Researcher: The target is a PemK/MazF family toxin from a type II toxin-antitoxin system. Its site combines the N-terminus, nearby loops and strands, and a short, charged helix.

Target sequence: MIFRGAVYEIKALPGARGHEQQGRRCAVIIQSDRFPASTVIVALTSTSAGHAIYRPEIELDGVRTRVLTDQIYTVAPERLGEFKGSLDREELAELDRGLMLKLGLL

Starting minibinder: GVSEKDIRDVYQYAASAARKLKKKGKTFEEFKDYMREVADNQGDPAKAHAMVEIVLAMPEFEDIFLQN

Folding the sequences together gives this model.
């Protein structure tokens, strides 16, 4: 069972290019929980990314990180590795705002 | 049926939420309300609520909110 706002490490898959060269990254589940899906839509996180009004900050195990709403991917469920934490209600609201801003829905 | 994987996934999510909400000074009741809201947003809310209530009944969650 997968929840919107759950954070996972993303596994590298053989033959992948681009972001897969960056080693292990974390990603936030951003898709609606209401619809069964064979794939998972995620946004990558980064502890080193610069501030932007579309990059909400979250806390994972006491460490501040940013959700990169400008780096959205569809991944196979098998790429979800270690569970790293969950967003709370306030963090989810900021994620919603960041997504709407970046995707031009405001 | 209820699967062990689904219970583990709900447990992991709940444990992370409980620690965050406790740190923010929220109550056990507020944590339970949040988890029930999460269940409401699932494609099968009845199944999600059944799993959430199984996890919320585990004594370690109330214990988190009783610690000083």
């Amino acid at each position: 069972m997968i929840f919107r706002g759950a954070v996972y490490e993303i596994k590298a898959l053989p033959g992948a290019r681009g972001h897969e060269q960056q080693g292990r990254r974390c990603a936030v589940i951003i898709q609606s929980d209401r619809f069964p899906a064979s794939t998972v839509i995620v946004a990558l996180t980064s502890t080193s990314a610069g501030h932007a009004i579309y990059r909400p900050e979250i806390e994972l195990d006491g460490v501040r990180t940013r959700v990169l709403t400008d780096q959205i991917y569809t991944v196979a469920p098998e790429r979800l590795g270690e569970f790293k934490g969950s967003l709370d209600r306030e963090e989810l609201a900021e994620l919603d705002r960041g997504l709407m801003l970046k995707l031009g829905l405001l | 049926g209820v699967s062990e994987k689904d219970i583990r996934d709900v447990y992991q999510y709940a444990a992370s939420a409980a620690r965050k909400l406790k740190k923010k000074g929220k109550t056990f009741e507020e944590f339970k309300d949040y988890m029930r809201e999460v269940a409401d947003n699932q494609g099968d809310p009845a199944k999600a609520h059944a799993m959430v209530e199984i996890v919320l009944a585990m004594p370690e969650f109330e214990d988190i909110f009783l610690q000083n």

How do they meet?

Modeller: All structures and binding effects here are computed, not measured. The binder's first helix runs from target Met1 and Phe3, past Phe83 and Ser86, to an acidic patch. Its second helix and the following loop reach target Arg89, Arg34 and Asp33. Each mutant is made from, and compared with, the best binder so far, called the parent.

Researcher: True or false: tryptophan in place of Asp9 weakens binding.

Modeller: False; predicted binding is similar, so the parent stays. This first-helix position still touches target Met1 but loses its hydrogen bond to that backbone. New packing by binder Lys20 and Tyr34 may compensate.

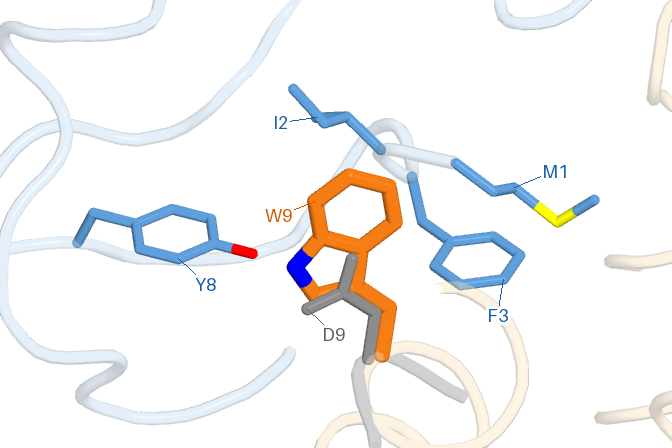
Tryptophan (orange, new) in place of Asp9 (gray, old), with target Met1 and Phe3 in blue. These views use one predicted model apiece and draw its polar contacts as dashes; a bond that most other predictions lack is treated as absent in the text.

Researcher: Up, down or flat: where does aspartate in place of Val10 take binding?

Modeller: Down, in the prediction. Aspartate keeps valine's contact with target Phe3 and bonds to the target's Met1 backbone, but binder Asp9 loses its own bond there. A charge probably suits the aromatic ring poorly.

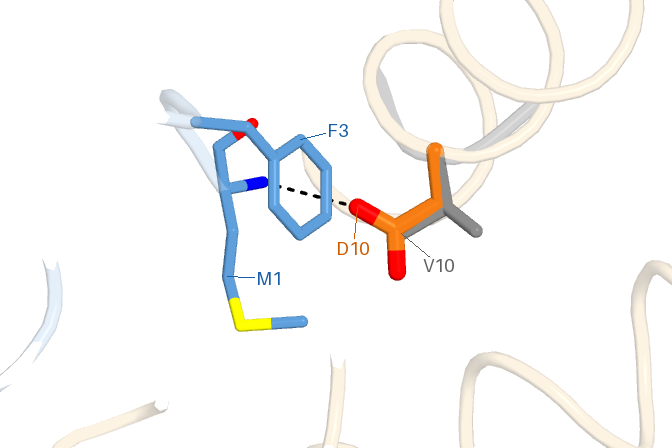
Aspartate in place of Val10, beside target Met1 and Phe3.

Researcher: Could leucine in place of Ser16 tighten the hold?

Modeller: No, a far looser hold is predicted. Serine, midway along the first helix, fits against target Phe83 and Gly85 and hydrogen-bonds to Ser86's backbone and side chain. Leucine's side chain cannot make such bonds, a plausible cause, though the mutant cannot be placed reliably.

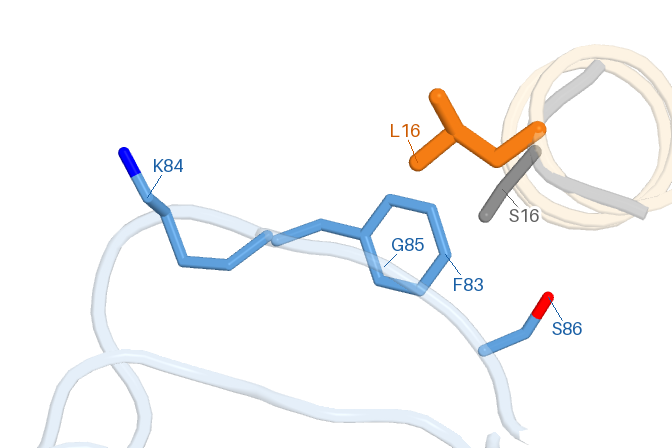
Leucine in place of Ser16, with target Phe83, Gly85 and Ser86.

Researcher: Is binding preserved with lysine in place of Ala48?

Modeller: No, predicted binding is reduced. From the third helix, alanine only grazes target Met1, whereas lysine reaches target Met1, Ile2 and Phe3 and pairs with Asp33. However, binder Asn41 loses its backbone bond to target Arg34, and binder Gln42 leaves target Met1, which may outweigh the gains.

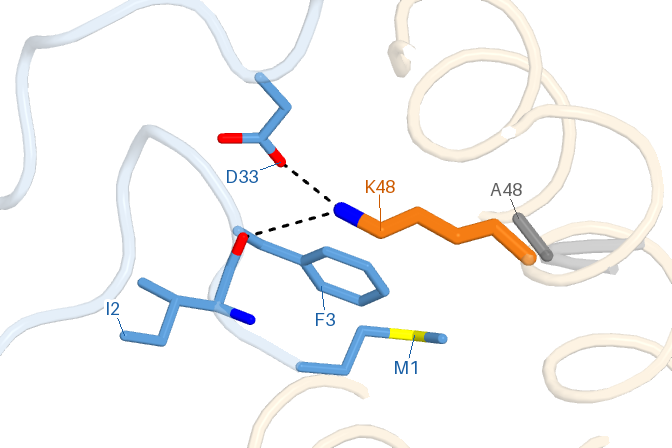
Lysine in place of Ala48, with target Met1, Ile2, Phe3 and Asp33.

Researcher: True or false: binding suffers with methionine in place of Lys20, glycine in place of Lys24 and leucine in place of Asp40.

Modeller: True, as modelled, and the binder shifts. The lysines' salt bridges to target Asp88, Glu90 and Glu91 vanish. Methionine settles against target Phe83 and Gly85, while glycine and leucine find no lasting partner. Lost charge pairing may matter, but no mutation is isolated.

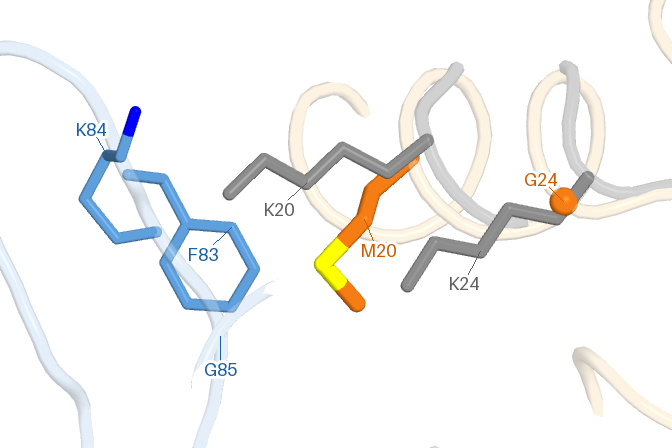
Methionine and glycine in place of Lys20 and Lys24, near target Phe83 and Gly85, with the old binder overlaid on the new pose.

Researcher: Up, down or flat for glutamine in place of Ser16?

Modeller: Far down, by prediction. Glutamine lies against target Phe83, Gly85 and Ser86 but makes neither of serine's hydrogen bonds. It may be too long to align its polar end.

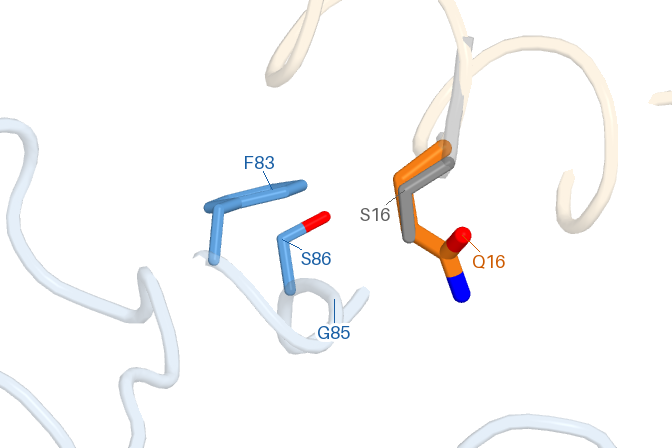
Glutamine in place of Ser16, with target Phe83, Gly85 and Ser86.

Researcher: Could asparagine in place of Ser16 give a tighter hold?

Modeller: No, the computed hold is looser. Asparagine keeps the packing and both bonds to target Ser86, so the contacts alone don't explain the drop.

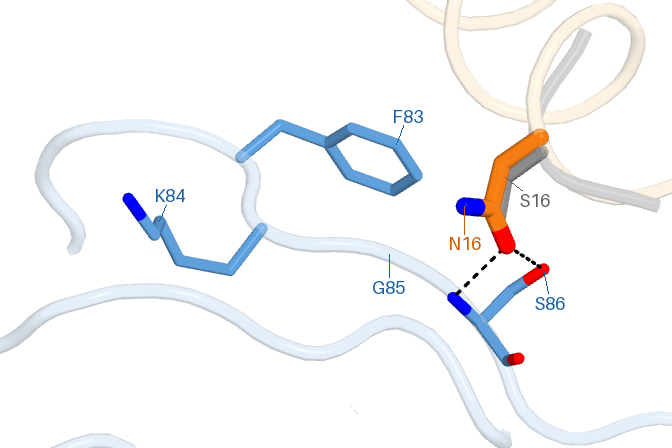
Asparagine in place of Ser16, with target Phe83, Gly85 and Ser86.

Researcher: Is binding preserved with methionine in place of Val10?

Modeller: Yes, essentially preserved in the model. Methionine keeps a nonpolar surface against target Phe3 and also reaches Met1, without a clear benefit, so valine stays.

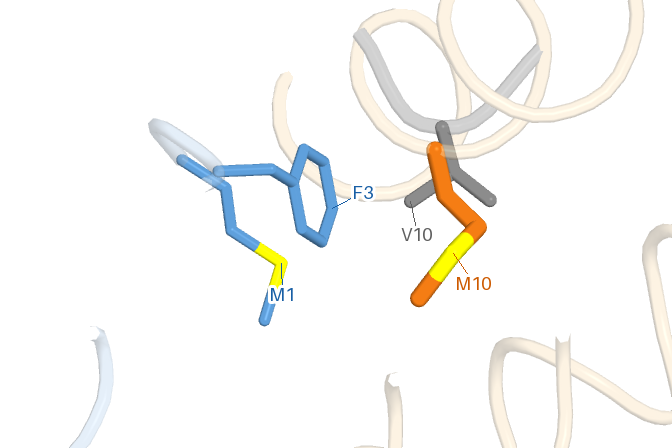
Methionine in place of Val10, beside target Met1 and Phe3.

Researcher: True or false: histidine in place of Tyr13 weakens binding.

Modeller: True, it is predicted to bind less well. Tyrosine extends from the first helix across target Phe3, Ala6 and Ser86. Histidine loses Ala6, suggesting that its smaller ring fills the space less well.

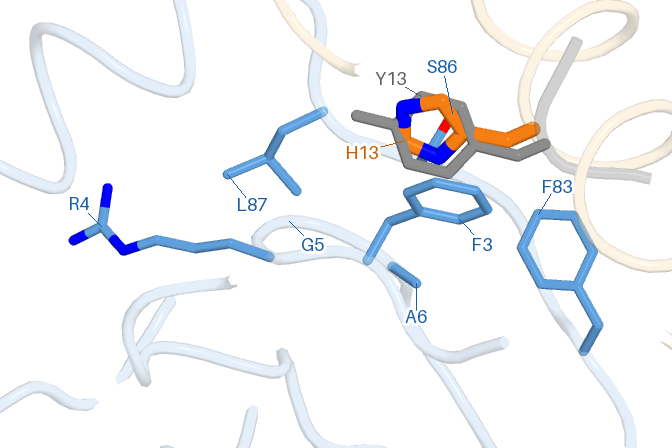
Histidine in place of Tyr13, with target Phe3, Ala6 and Ser86.

Researcher: Up, down or flat for serine in place of Tyr13?

Modeller: Sharply down, as computed. Of tyrosine's packing partners, only target Phe3 remains. Serine's backbone bonds to target Ser86, and binder Ser16 and Lys20 gain contacts, but these apparently cannot replace the ring.

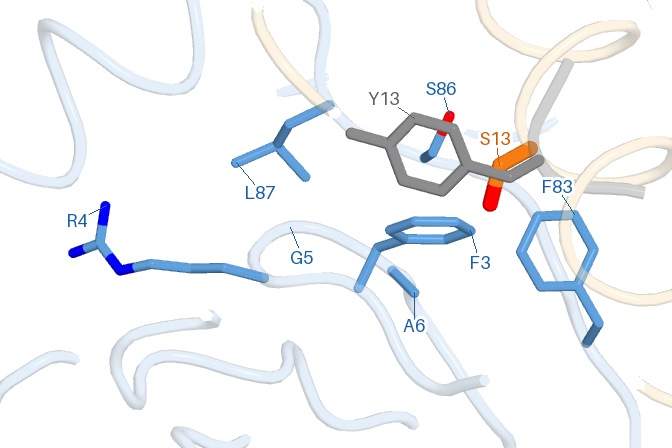
Serine in place of Tyr13, with target Phe3, Ala6 and Ser86.

Researcher: Could histidine in place of Ser16, isoleucine in place of Ala17 and threonine in place of Gln42 tighten the hold?

Modeller: No, the predicted hold stays similar, and the parent stands. Histidine keeps the bond to target Ser86's backbone and adds one to target Asp61. Isoleucine rests on target Ser86 and Asp88, where alanine hardly reaches. Threonine, in the binder's loop, gives up glutamine's packing and its bond to target Asp33. Gains and losses may cancel.

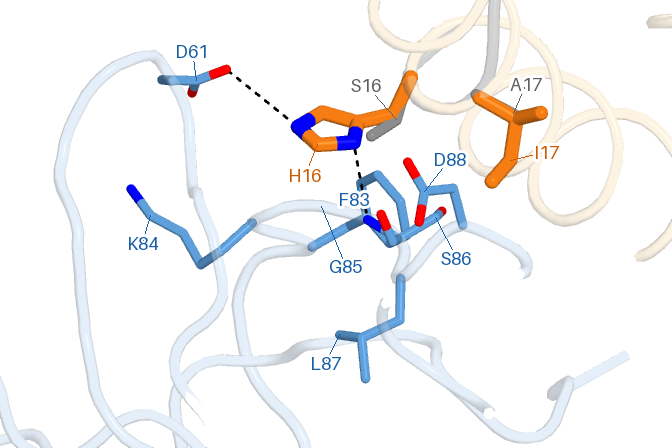
Histidine and isoleucine in place of Ser16 and Ala17, with target Asp61, Ser86 and Asp88.

Researcher: Is binding preserved with glutamine in place of Met51?

Modeller: Yes, the prediction is essentially unchanged, and methionine stays. This third-helix position loses most of its contact with target Met1, so that contact seems dispensable.

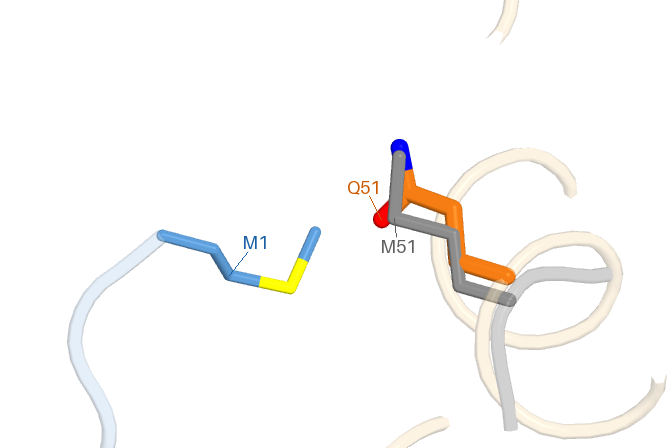
Glutamine in place of Met51, near target Met1.

Researcher: True or false: binding weakens with leucine in place of Asp6, isoleucine in place of Asp9 and glutamate in place of Lys24.

Modeller: True, and the predicted loss is large. Both aspartates' hydrogen bonds to target Met1's backbone disappear. Glutamate forfeits lysine's salt bridges and probably repels nearby target Asp88. The mutations' effects cannot be separated.

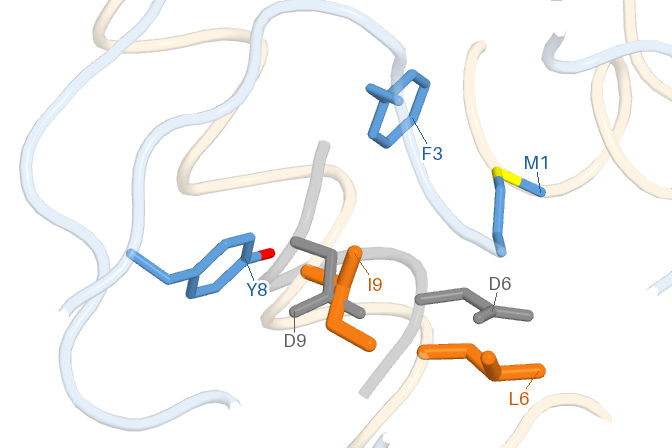
Leucine and isoleucine in place of Asp6 and Asp9, with target Met1 and Phe3.

Researcher: Up, down or flat for tyrosine in place of Gln42?

Modeller: Up, by prediction, and this mutant becomes the parent. Tyrosine loses the hydrogen bond to target Asp33 but still lies against Met1, Phe3 and Asp33, perhaps covering them better with its ring. Binder Ser16 and Lys20 also gain packing.

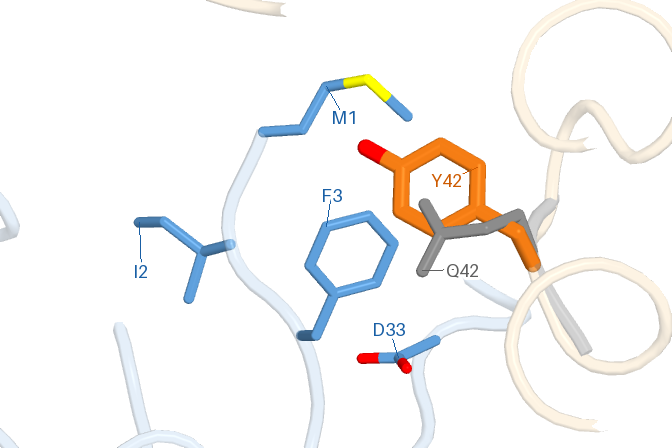
Tyrosine in place of Gln42, with target Met1, Phe3 and Asp33.

Researcher: Could isoleucine in place of Ala17, asparagine in place of Tyr42 and leucine in place of Phe61 tighten the hold?

Modeller: Yes, the modelled hold is tighter, and all three carry forward. Isoleucine packs against target Ser86, replacing a bond from alanine's backbone. Asparagine only brushes the target, while binder Lys47 and Ala48 now meet target Met1. Position 61, in the fourth helix, has no stable target contact either way. Binder Tyr13 loses hydrogen bonds, and no single mutation can take credit for the net gain.

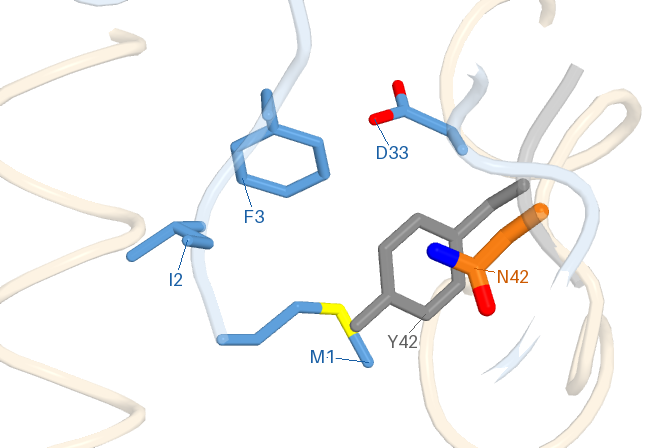
Asparagine in place of Tyr42, with target Met1, Phe3 and Asp33.

Researcher: Is binding preserved with methionine in place of Gln12?

Modeller: Yes, it is expected to be about the same, so the parent stays. Both side chains lean from the first helix onto target Phe83, suggesting the amide is unnecessary.

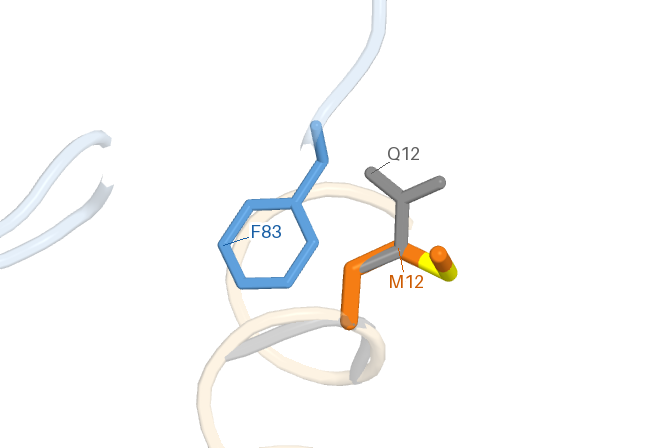
Methionine in place of Gln12, beside target Phe83.

Researcher: True or false: binding falls with arginine in place of Gln12, tryptophan in place of Ile17 and glutamine in place of Lys20.

Modeller: True, predicted binding falls steeply, with no trustworthy arrangement to read contacts from. Tryptophan might crowd target Ser86, where isoleucine fits, and glutamine lacks lysine's charge for target Glu91, but the cause is uncertain.

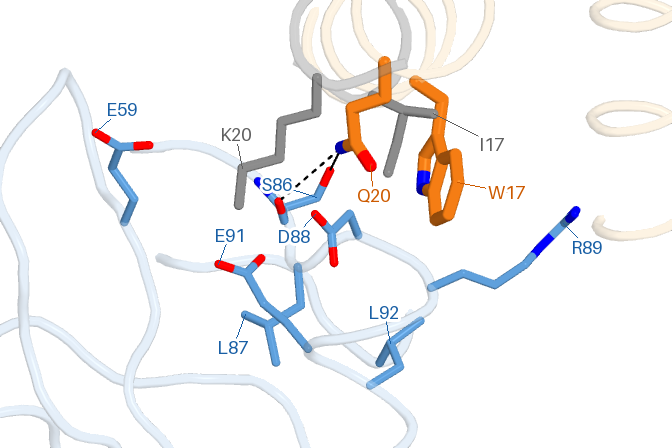
Tryptophan and glutamine in place of Ile17 and Lys20, with target Glu59, Ser86 and Glu91.

Researcher: Up, down or flat for asparagine in place of Lys20?

Modeller: Down, as computed. Lysine bonds to the backbones of target Glu59 and Ser86 and pairs with Glu91; the shorter, neutral asparagine bonds only to Ser86. Binder Lys23 also loses its salt bridge to target Glu59. Reach and charge probably both matter.

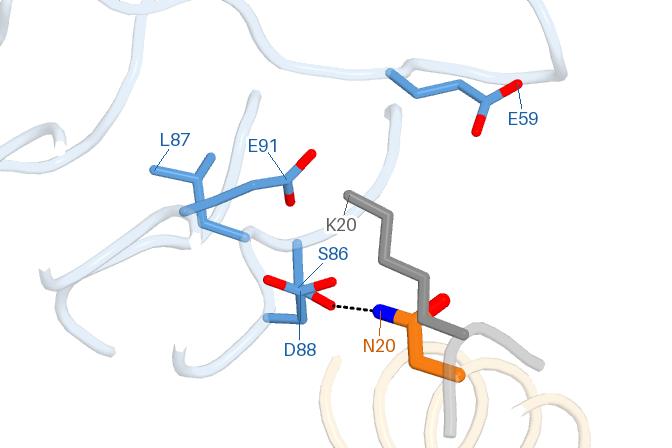
Asparagine in place of Lys20, with target Glu59, Ser86 and Glu91.

Researcher: Which design ranks highest overall?

Modeller: The one with isoleucine in place of Ala17, asparagine in place of Gln42 and leucine in place of Phe61. It is predicted to bind far better than the start, with a confidently modelled interface.

Its sequence: GVSEKDIRDVYQYAASIARKLKKKGKTFEEFKDYMREVADNNGDPAKAHAMVEIVLAMPELEDIFLQN

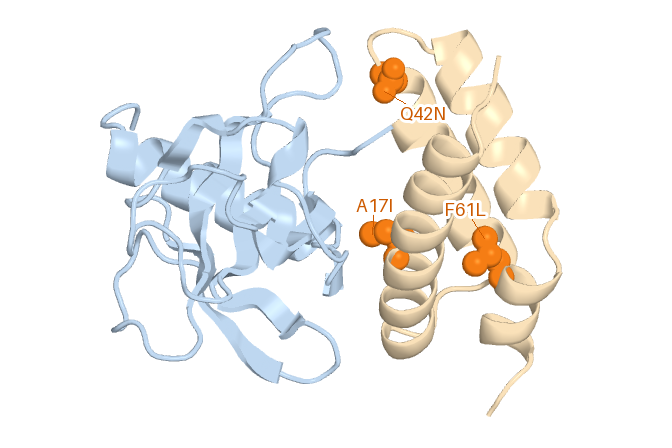
The final complex, target pale blue and binder pale orange, with side chains that differ from the start as orange spheres.

Researcher: What does this target want from a binder?

Modeller: The predictions favor an interface carried by the binder's first helix: a nonpolar residue at 10 against target Phe3, tyrosine at 13 across target Phe3, Ala6 and Ser86, and a small hydrogen-bonding serine at 16. They also favor lysine at 20 for the acidic patch. Lysine at 24, isoleucine at 17 and hydrogen bonding to target Met1 look useful, though that evidence comes from combined mutations. Binder positions 9, 12, 42 and 51 allow some variety.

They disfavor negative charge at 10, shrinking 13, lysine at 48, removing positive charge opposite the acidic patch, and enlarging 16 on its own, especially when its bonds to target Ser86 are lost.